# Mutating a nanobody against a Chryseobacterium peptidase

The target is a peptidase from Chryseobacterium: MTKINITAKIEKNGESFLFYINIFNISEETLKFNLSNNTGGLARETIHLYDKNKNRLNKGVSYMTPINNVTSLTSIETGESTQVILKANLEEIENDLFLEFKGANFNVKKDKTYYFQIEYLDTKSDMIPFNID

The starting nanobody, numbered sequentially along its chain, is: QVQLQESGGGLVQAGGSLRLSCAASGRTAFIYQVAWFRQTPGKEREFVAAIIWKDDITLYADSVKGRLTISRGNAKNTVSLQMNVLKPDDTAVYYCAARLYGNSEDNTYWGQGTQVTVSS

Predicted starting complex, target first:
Amino acid sequence: MTKINITAKIEKNGESFLFYINIFNISEETLKFNLSNNTGGLARETIHLYDKNKNRLNKGVSYMTPINNVTSLTSIETGESTQVILKANLEEIENDLFLEFKGANFNVKKDKTYYFQIEYLDTKSDMIPFNID
Amino acid sequence: QVQLQESGGGLVQAGGSLRLSCAASGRTAFIYQVAWFRQTPGKEREFVAAIIWKDDITLYADSVKGRLTISRGNAKNTVSLQMNVLKPDDTAVYYCAARLYGNSEDNTYWGQGTQVTVSS
């Protein structure tokens, strides 16, 4: 039985993107999650990007070792939700462009459409389109 | 592609200090993170310390906190590992590694290693 539901919304501000992720506890028990991205672990483990043809992009992982520190757990009561905000910036290096989250990066191109999806506890959000311009 | 060259290893007595250096060349503009790992015979490489190139955020293994310090070196595209209060257990080959931006699963490049030997 699925214990959570996940939705996402994307806001663009110049070369920055904010990914608002809402996680709803639809189970009959209190759930506890590590939802921190302070060390980049959440982005590394949960983000999927796709091109316009819905092919998954390779994810550049920013850290060379597993981060095994649990910084905090968030408790979500039955019927409640919580929001996590992931920020990404565009980084241009020579002729390449990267969409960089803390912990993960993706090679992208200007004037292209991509899809964002987050997967947590075997639950996926919808694929949300957004443009790099 | 980057090339990494470690230096500064050697023999030191317990309680002593060493400063390791890692020089990067090649596509250094793409470096995201530089890290030090160490390896003793018969064991897997062990993470020691890392520095994020863009903002100089540092990360340390618990076993070395307070004794080892990673920093940007004085020379362009270099990283240093200051090693203080050395113990015989710190004896290992120390490797510099760089992780680059990119969409390749294998975006990590390694140096050849430098031996550190700590005697009693």

Nothing here has been tested at the bench, so all structures and effects on binding are computed predictions.

The first variant combines L59I in CDR2 with N103T in CDR3, and the predicted effect is neutral. Ile59 gains a contact with the target's Thr65, while Thr103 only grazes target Asn58, where the asparagine used to rest. The starting sequence remains the working design.

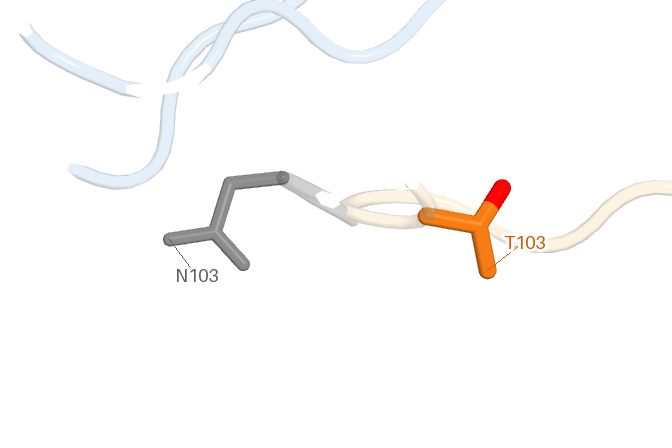
N103T with the old binder overlaid on the new pose, old side chain gray and new orange; target residues, otherwise blue, are too distant to draw. Here and below, any dashes link polar atoms that lie close in one sampled model; some don't hold up in repeat predictions, and the text doesn't count them.

Y101W, in CDR3, has a strongly positive predicted effect and enters the working design. Tyrosine lies against the target's Ile93, Phe98, Glu100 and Asn105 and hydrogen-bonds to Glu100. Tryptophan keeps those neighbors and reaches target Glu91, while the binder's Tyr32 takes over the hydrogen bond. The broader ring plausibly covers this partly hydrophobic patch better and leaves the glutamate free for Tyr32.

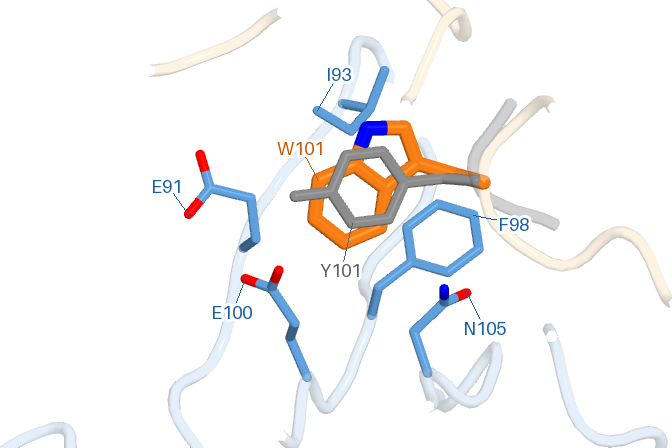
Y101W among target Glu91, Ile93, Phe98, Glu100 and Asn105.

For F30K and Y32H in CDR1, together with N103D, the predicted effect is neutral. Lys30 gives up phenylalanine's contacts with target Ile93 and Phe98 but forms a salt bridge to Asp96, perhaps an even trade. His32 hydrogen-bonds to target Ser62 as well as Glu100, and Asp103 preserves a backbone bond to target Val61.

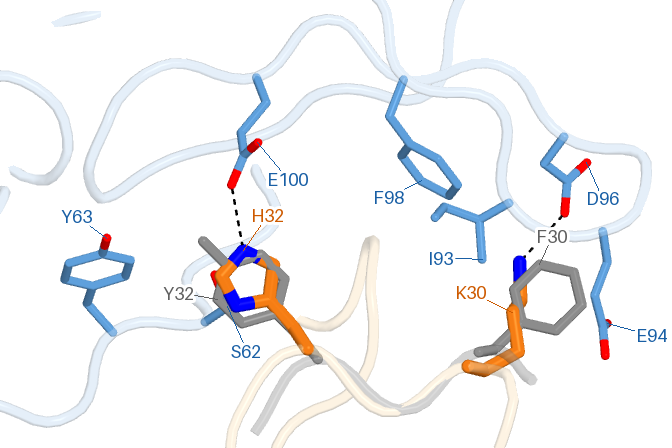
Y32H and F30K with target Ser62, Ile93, Asp96, Phe98 and Glu100.

The CDR3 mutation R99K has a negative predicted effect. Arginine hydrogen-bonds to the target backbone at Val61 and Tyr63, whereas lysine keeps only the contact with Met64. Both are positively charged, so arginine's branched, hydrogen-donating tip may matter more here than charge.

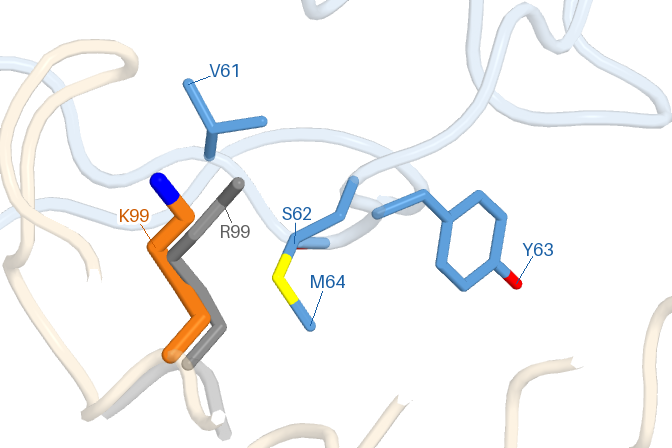
R99K beside target Val61, Ser62, Tyr63 and Met64.

Pairing I57E in CDR2 with N103E gives a positive predicted effect, and both are carried forward. Position 57 has no lasting target contact before or after, and Glu103 makes the same backbone bond to target Val61 as asparagine. Elsewhere, binder Leu59 meets target Thr65, and binder Arg99 and Leu100 engage target Ser62. The mutated residues' own contacts do not explain the gain.

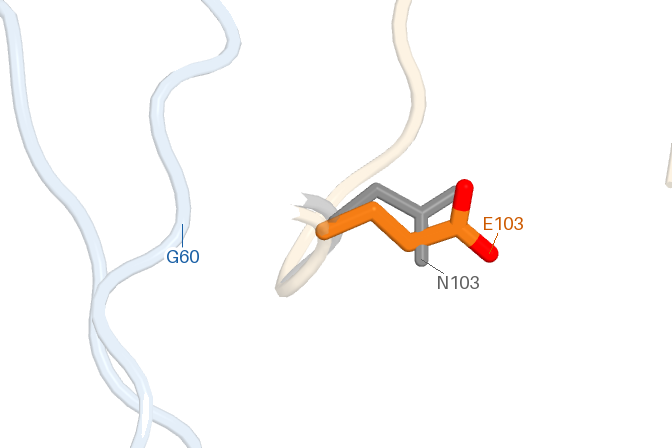
N103E next to target Gly60.

With F30Y, D56G in CDR2 and D106E in CDR3, the predicted effect is positive, and all three join the working design. Tyr30 retains phenylalanine's contacts with target Ile93, Glu94, Asp96 and Phe98, adding hydrogen bonds to Asp96 and the Ile93 backbone. Binder Glu105 also gains a salt bridge to target Arg44. Positions 56 and 106 stay off the target, making the new hydroxyl a tempting explanation, but no variant isolates it.

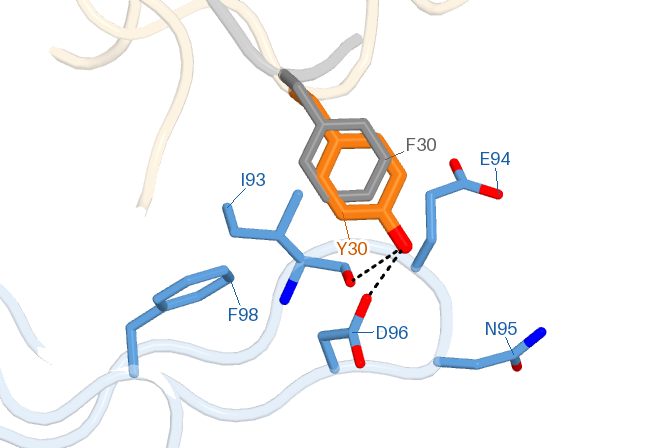
F30Y with target Ile93, Glu94, Asp96 and Phe98.

R99K together with T108I in CDR3 comes out neutral in the prediction. Lys99 loses the hydrogen bond to target Val61, while Ile108 settles against target Met64, which threonine only brushed. That added hydrophobic contact may offset the lost bond.

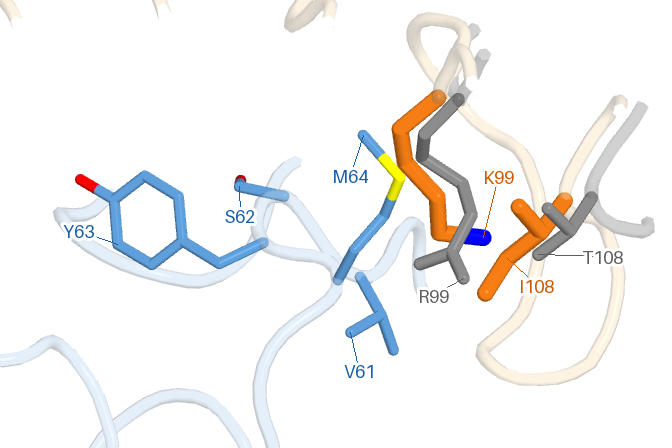
R99K and T108I along target Val61 through Met64.

When R99K comes with the CDR3 mutation E105A, the predicted effect is negative. Lys99 lies along target Val61 to Tyr63 without arginine's hydrogen bond or its Met64 contact. Alanine cannot form the salt bridge to target Arg44. Either loss could contribute.

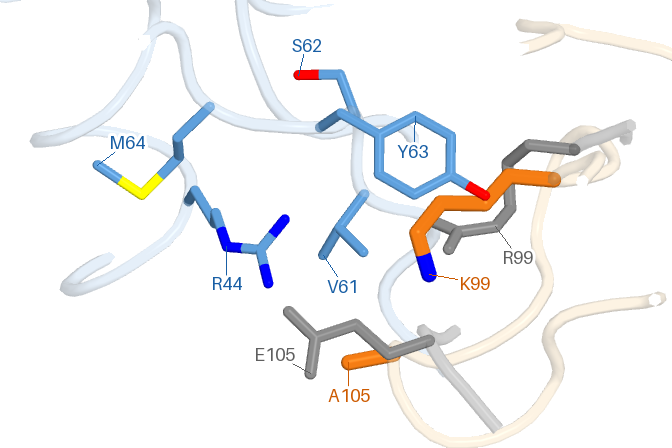
R99K and E105A with target Arg44 and Val61 through Met64.

A variant carrying A50L in CDR2, R99Y and W101M has a strongly negative predicted effect. Leu50 scarcely reaches the target, and Tyr99 exchanges target Val61 and Met64 for Tyr63. Met101 lacks tryptophan's flat ring and no longer meets target Glu91, and binder Tyr32 loses its bond to target Glu100. The cost cannot be assigned to any one mutation.

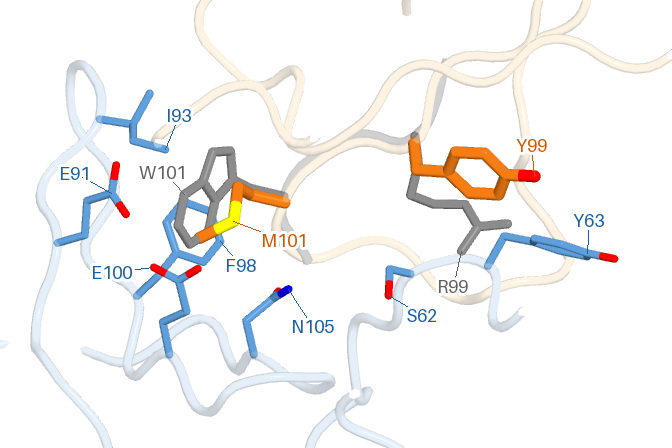
W101M and R99Y with target Tyr63, Glu91, Ile93, Phe98 and Glu100.

R99K alone, now in the updated working design, is predicted to have a negative effect. Lysine touches target Tyr63 in place of Val61 and Met64. The binder's Gln33 also shifts its hydrogen bond from the backbone of target Met64 to that of Tyr63, suggesting that this loop sits differently against the nanobody.

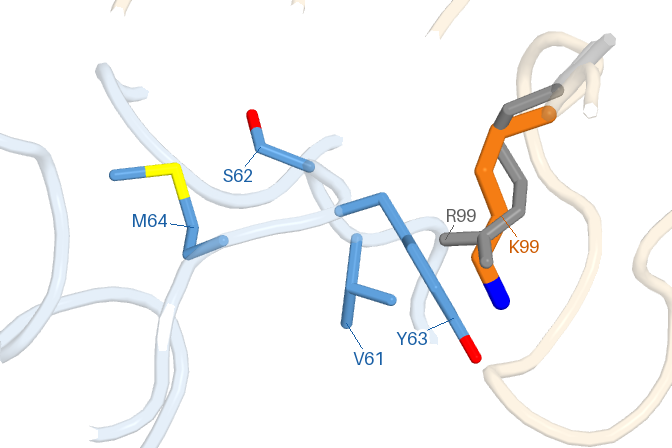
R99K near target Val61 through Met64.

The predicted effect of R99L plus E103D is neutral. Leu99 rests along target Val61, Ser62 and Tyr63, and Asp103 keeps the backbone bond to Val61. Arginine's hydrogen bond disappears and binder Gln33 shifts just as it does with lysine, so neither change always carries a penalty. Leucine's hydrophobic contact may compensate, though Asp103 could also play a part.

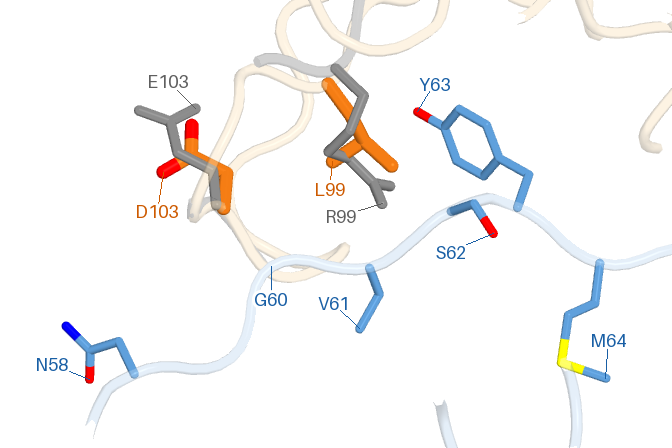
R99L and E103D with target Asn58 and Gly60 through Met64.

Combining Y30L with W101I produces a large negative predicted effect. Leu30 holds on to target Ile93 alone and loses tyrosine's hydrogen bonds. Ile101 falls short of target Glu91, and the bond from binder Tyr32 to target Glu100 goes too. Hydrophobicity by itself seems a poor substitute for the two rings.

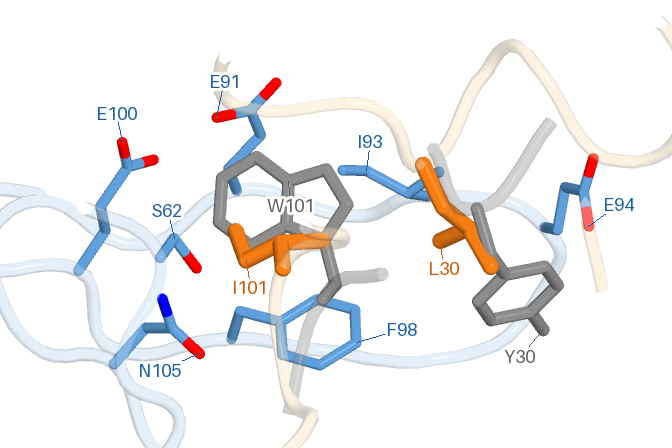
W101I and Y30L with target Glu91, Ile93, Glu94, Phe98 and Glu100.

For L59Y with G102A in CDR3, the predicted effect is negative. Position 59 stays marginal, skimming target Lys102 instead of Thr65. Ala102 keeps glycine's backbone bonds to target Asn58 and Asn105 and adds contacts with Phe98 and Asn107. These contacts do not explain the decline, although the loop may need glycine's flexibility.

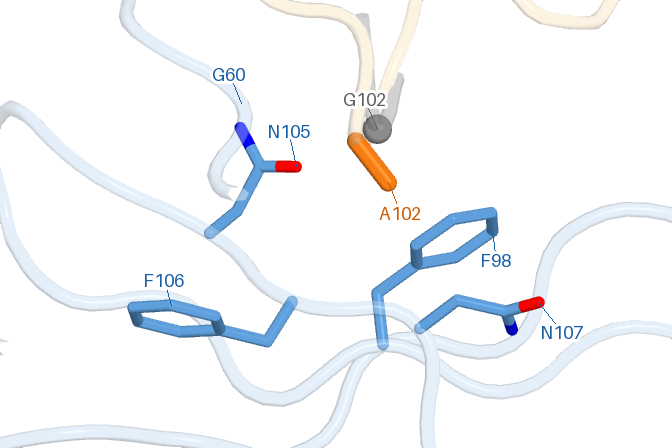
G102A beside target Phe98, Asn105 and Asn107.

The reversion W101Y has a negative predicted effect. Tyrosine touches the same target residues as tryptophan, this time including Glu91, so reaching that residue cannot be the whole story. It also hydrogen-bonds to target Glu100, while binder Tyr32 lets go of it. This supports the idea that tryptophan helps partly by leaving that partner to Tyr32.

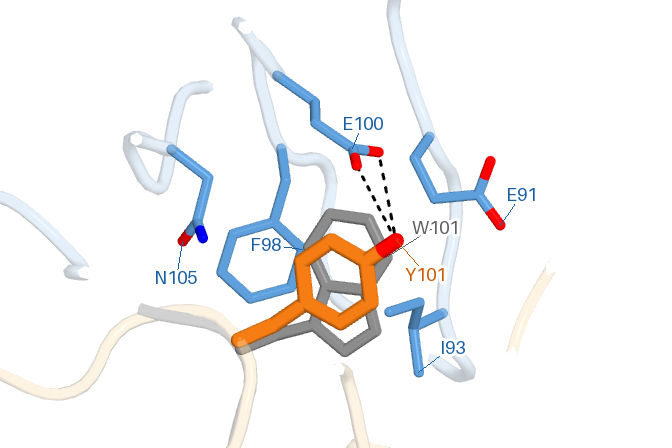
W101Y among target Glu91, Ile93, Phe98, Glu100 and Asn105.

At the base of CDR3, A97I gives a negative predicted effect. Alanine sits against target Met64, but the larger isoleucine finds no stable contact. Binder Gln33 loses its bond to the Met64 backbone as well. A branched side chain probably crowds the space that the methionine occupies.

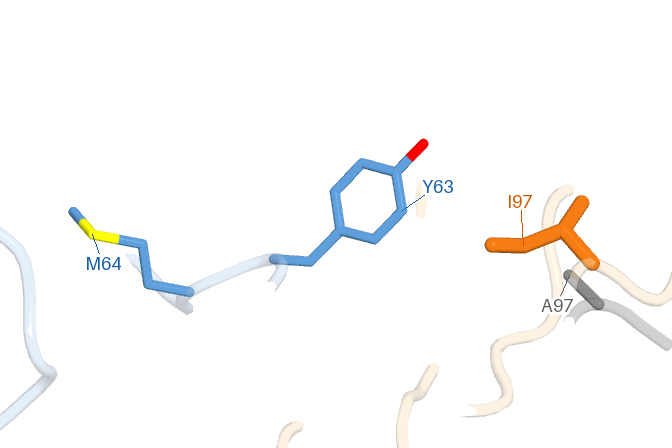
A97I with target Tyr63 and Met64.

L59Y and R99Y together have a negative predicted effect. Tyr59 reaches target Met64, but Tyr99 leaves that residue for Ser62 and Tyr63 and makes no bond to Val61. Binder Gln33 also parts from Met64. The new aromatic contacts apparently do not make up for the original arrangement.

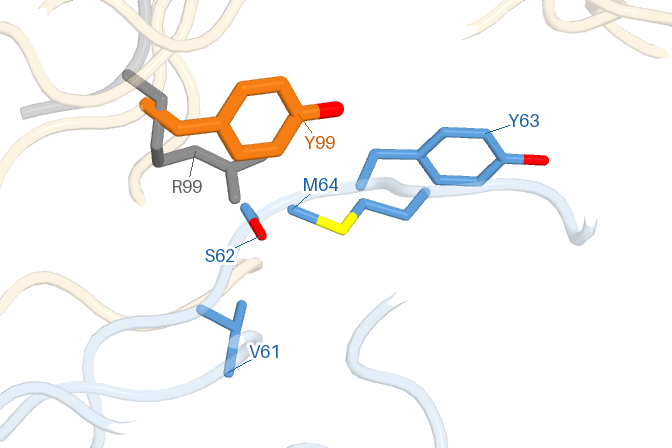
R99Y alongside target Val61 through Met64.

With Y30N, E103T and E105N, the predicted effect is negative. The short Asn30 only skims target Ile93 and Glu94, without tyrosine's hydrogen bonds, and removing the charge at binder position 105 ends the salt bridge to target Arg44. Thr103 keeps the backbone bond to target Val61, so the other two mutations are the likelier causes.

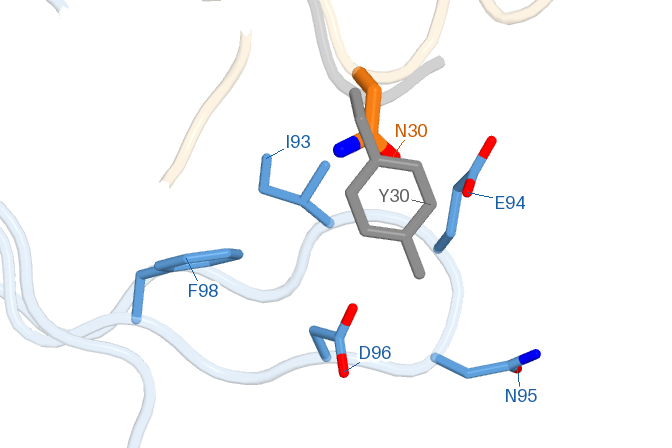
Y30N with target Ile93, Glu94, Asp96 and Phe98.

The combination of Y32L, L59E and G102L has a strongly negative predicted effect. Leu32 stays beside target Ser62 and Tyr63 but loses Glu100, having no hydroxyl to offer it. Glu59 makes fuller contact with target Thr65. Leu102 meets target Phe106 and Asn107 but loses the backbone bond to Asn58, possibly because its bulk displaces the loop. Their individual shares are unknown.

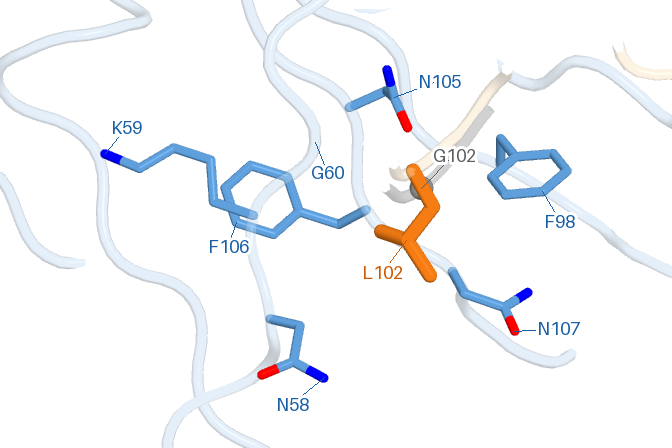
G102L with target Asn58, Asn105, Phe106 and Asn107.

The best design overall carries F30Y, D56G, I57E, Y101W, N103E and D106E, with a confidently modelled interface and a strongly positive predicted effect relative to the start: QVQLQESGGGLVQAGGSLRLSCAASGRTAYIYQVAWFRQTPGKEREFVAAIIWKDGETLYADSVKGRLTISRGNAKNTVSLQMNVLKPDDTAVYYCAARLWGESEENTYWGQGTQVTVSS

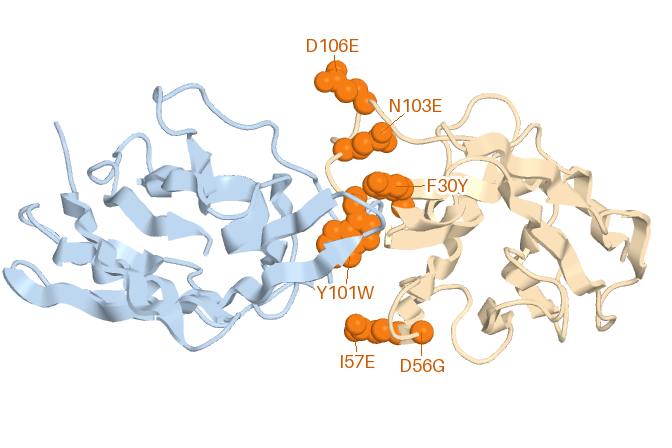
The final complex, with the target pale blue, the binder pale orange and side chains that differ from the start as orange spheres.

Against this target, the predictions favor large aromatic side chains over its Ile93 and Phe98. Tryptophan at binder position 101 has the clearest support, beating tyrosine in both directions. Tyrosine at 30 adds hydrogen bonds at the patch's acidic edge, though its evidence comes from combined mutations. Position 32 appears to want a donor for target Glu100, such as tyrosine or histidine.

Along the target loop from Val61 to Thr65, the favored binder keeps a small Ala97 beside target Met64, with Gln33 and Arg99 bonding to the loop's backbone. Glycine at binder position 102 and a glutamate at 105 facing target Arg44 also look worth keeping, while position 103 holds its backbone bond with varied side chains. The predictions argue against smaller residues at 101, added bulk at 97 or 102, and lysine alone at 99, where replacements break even only in the company of another mutation.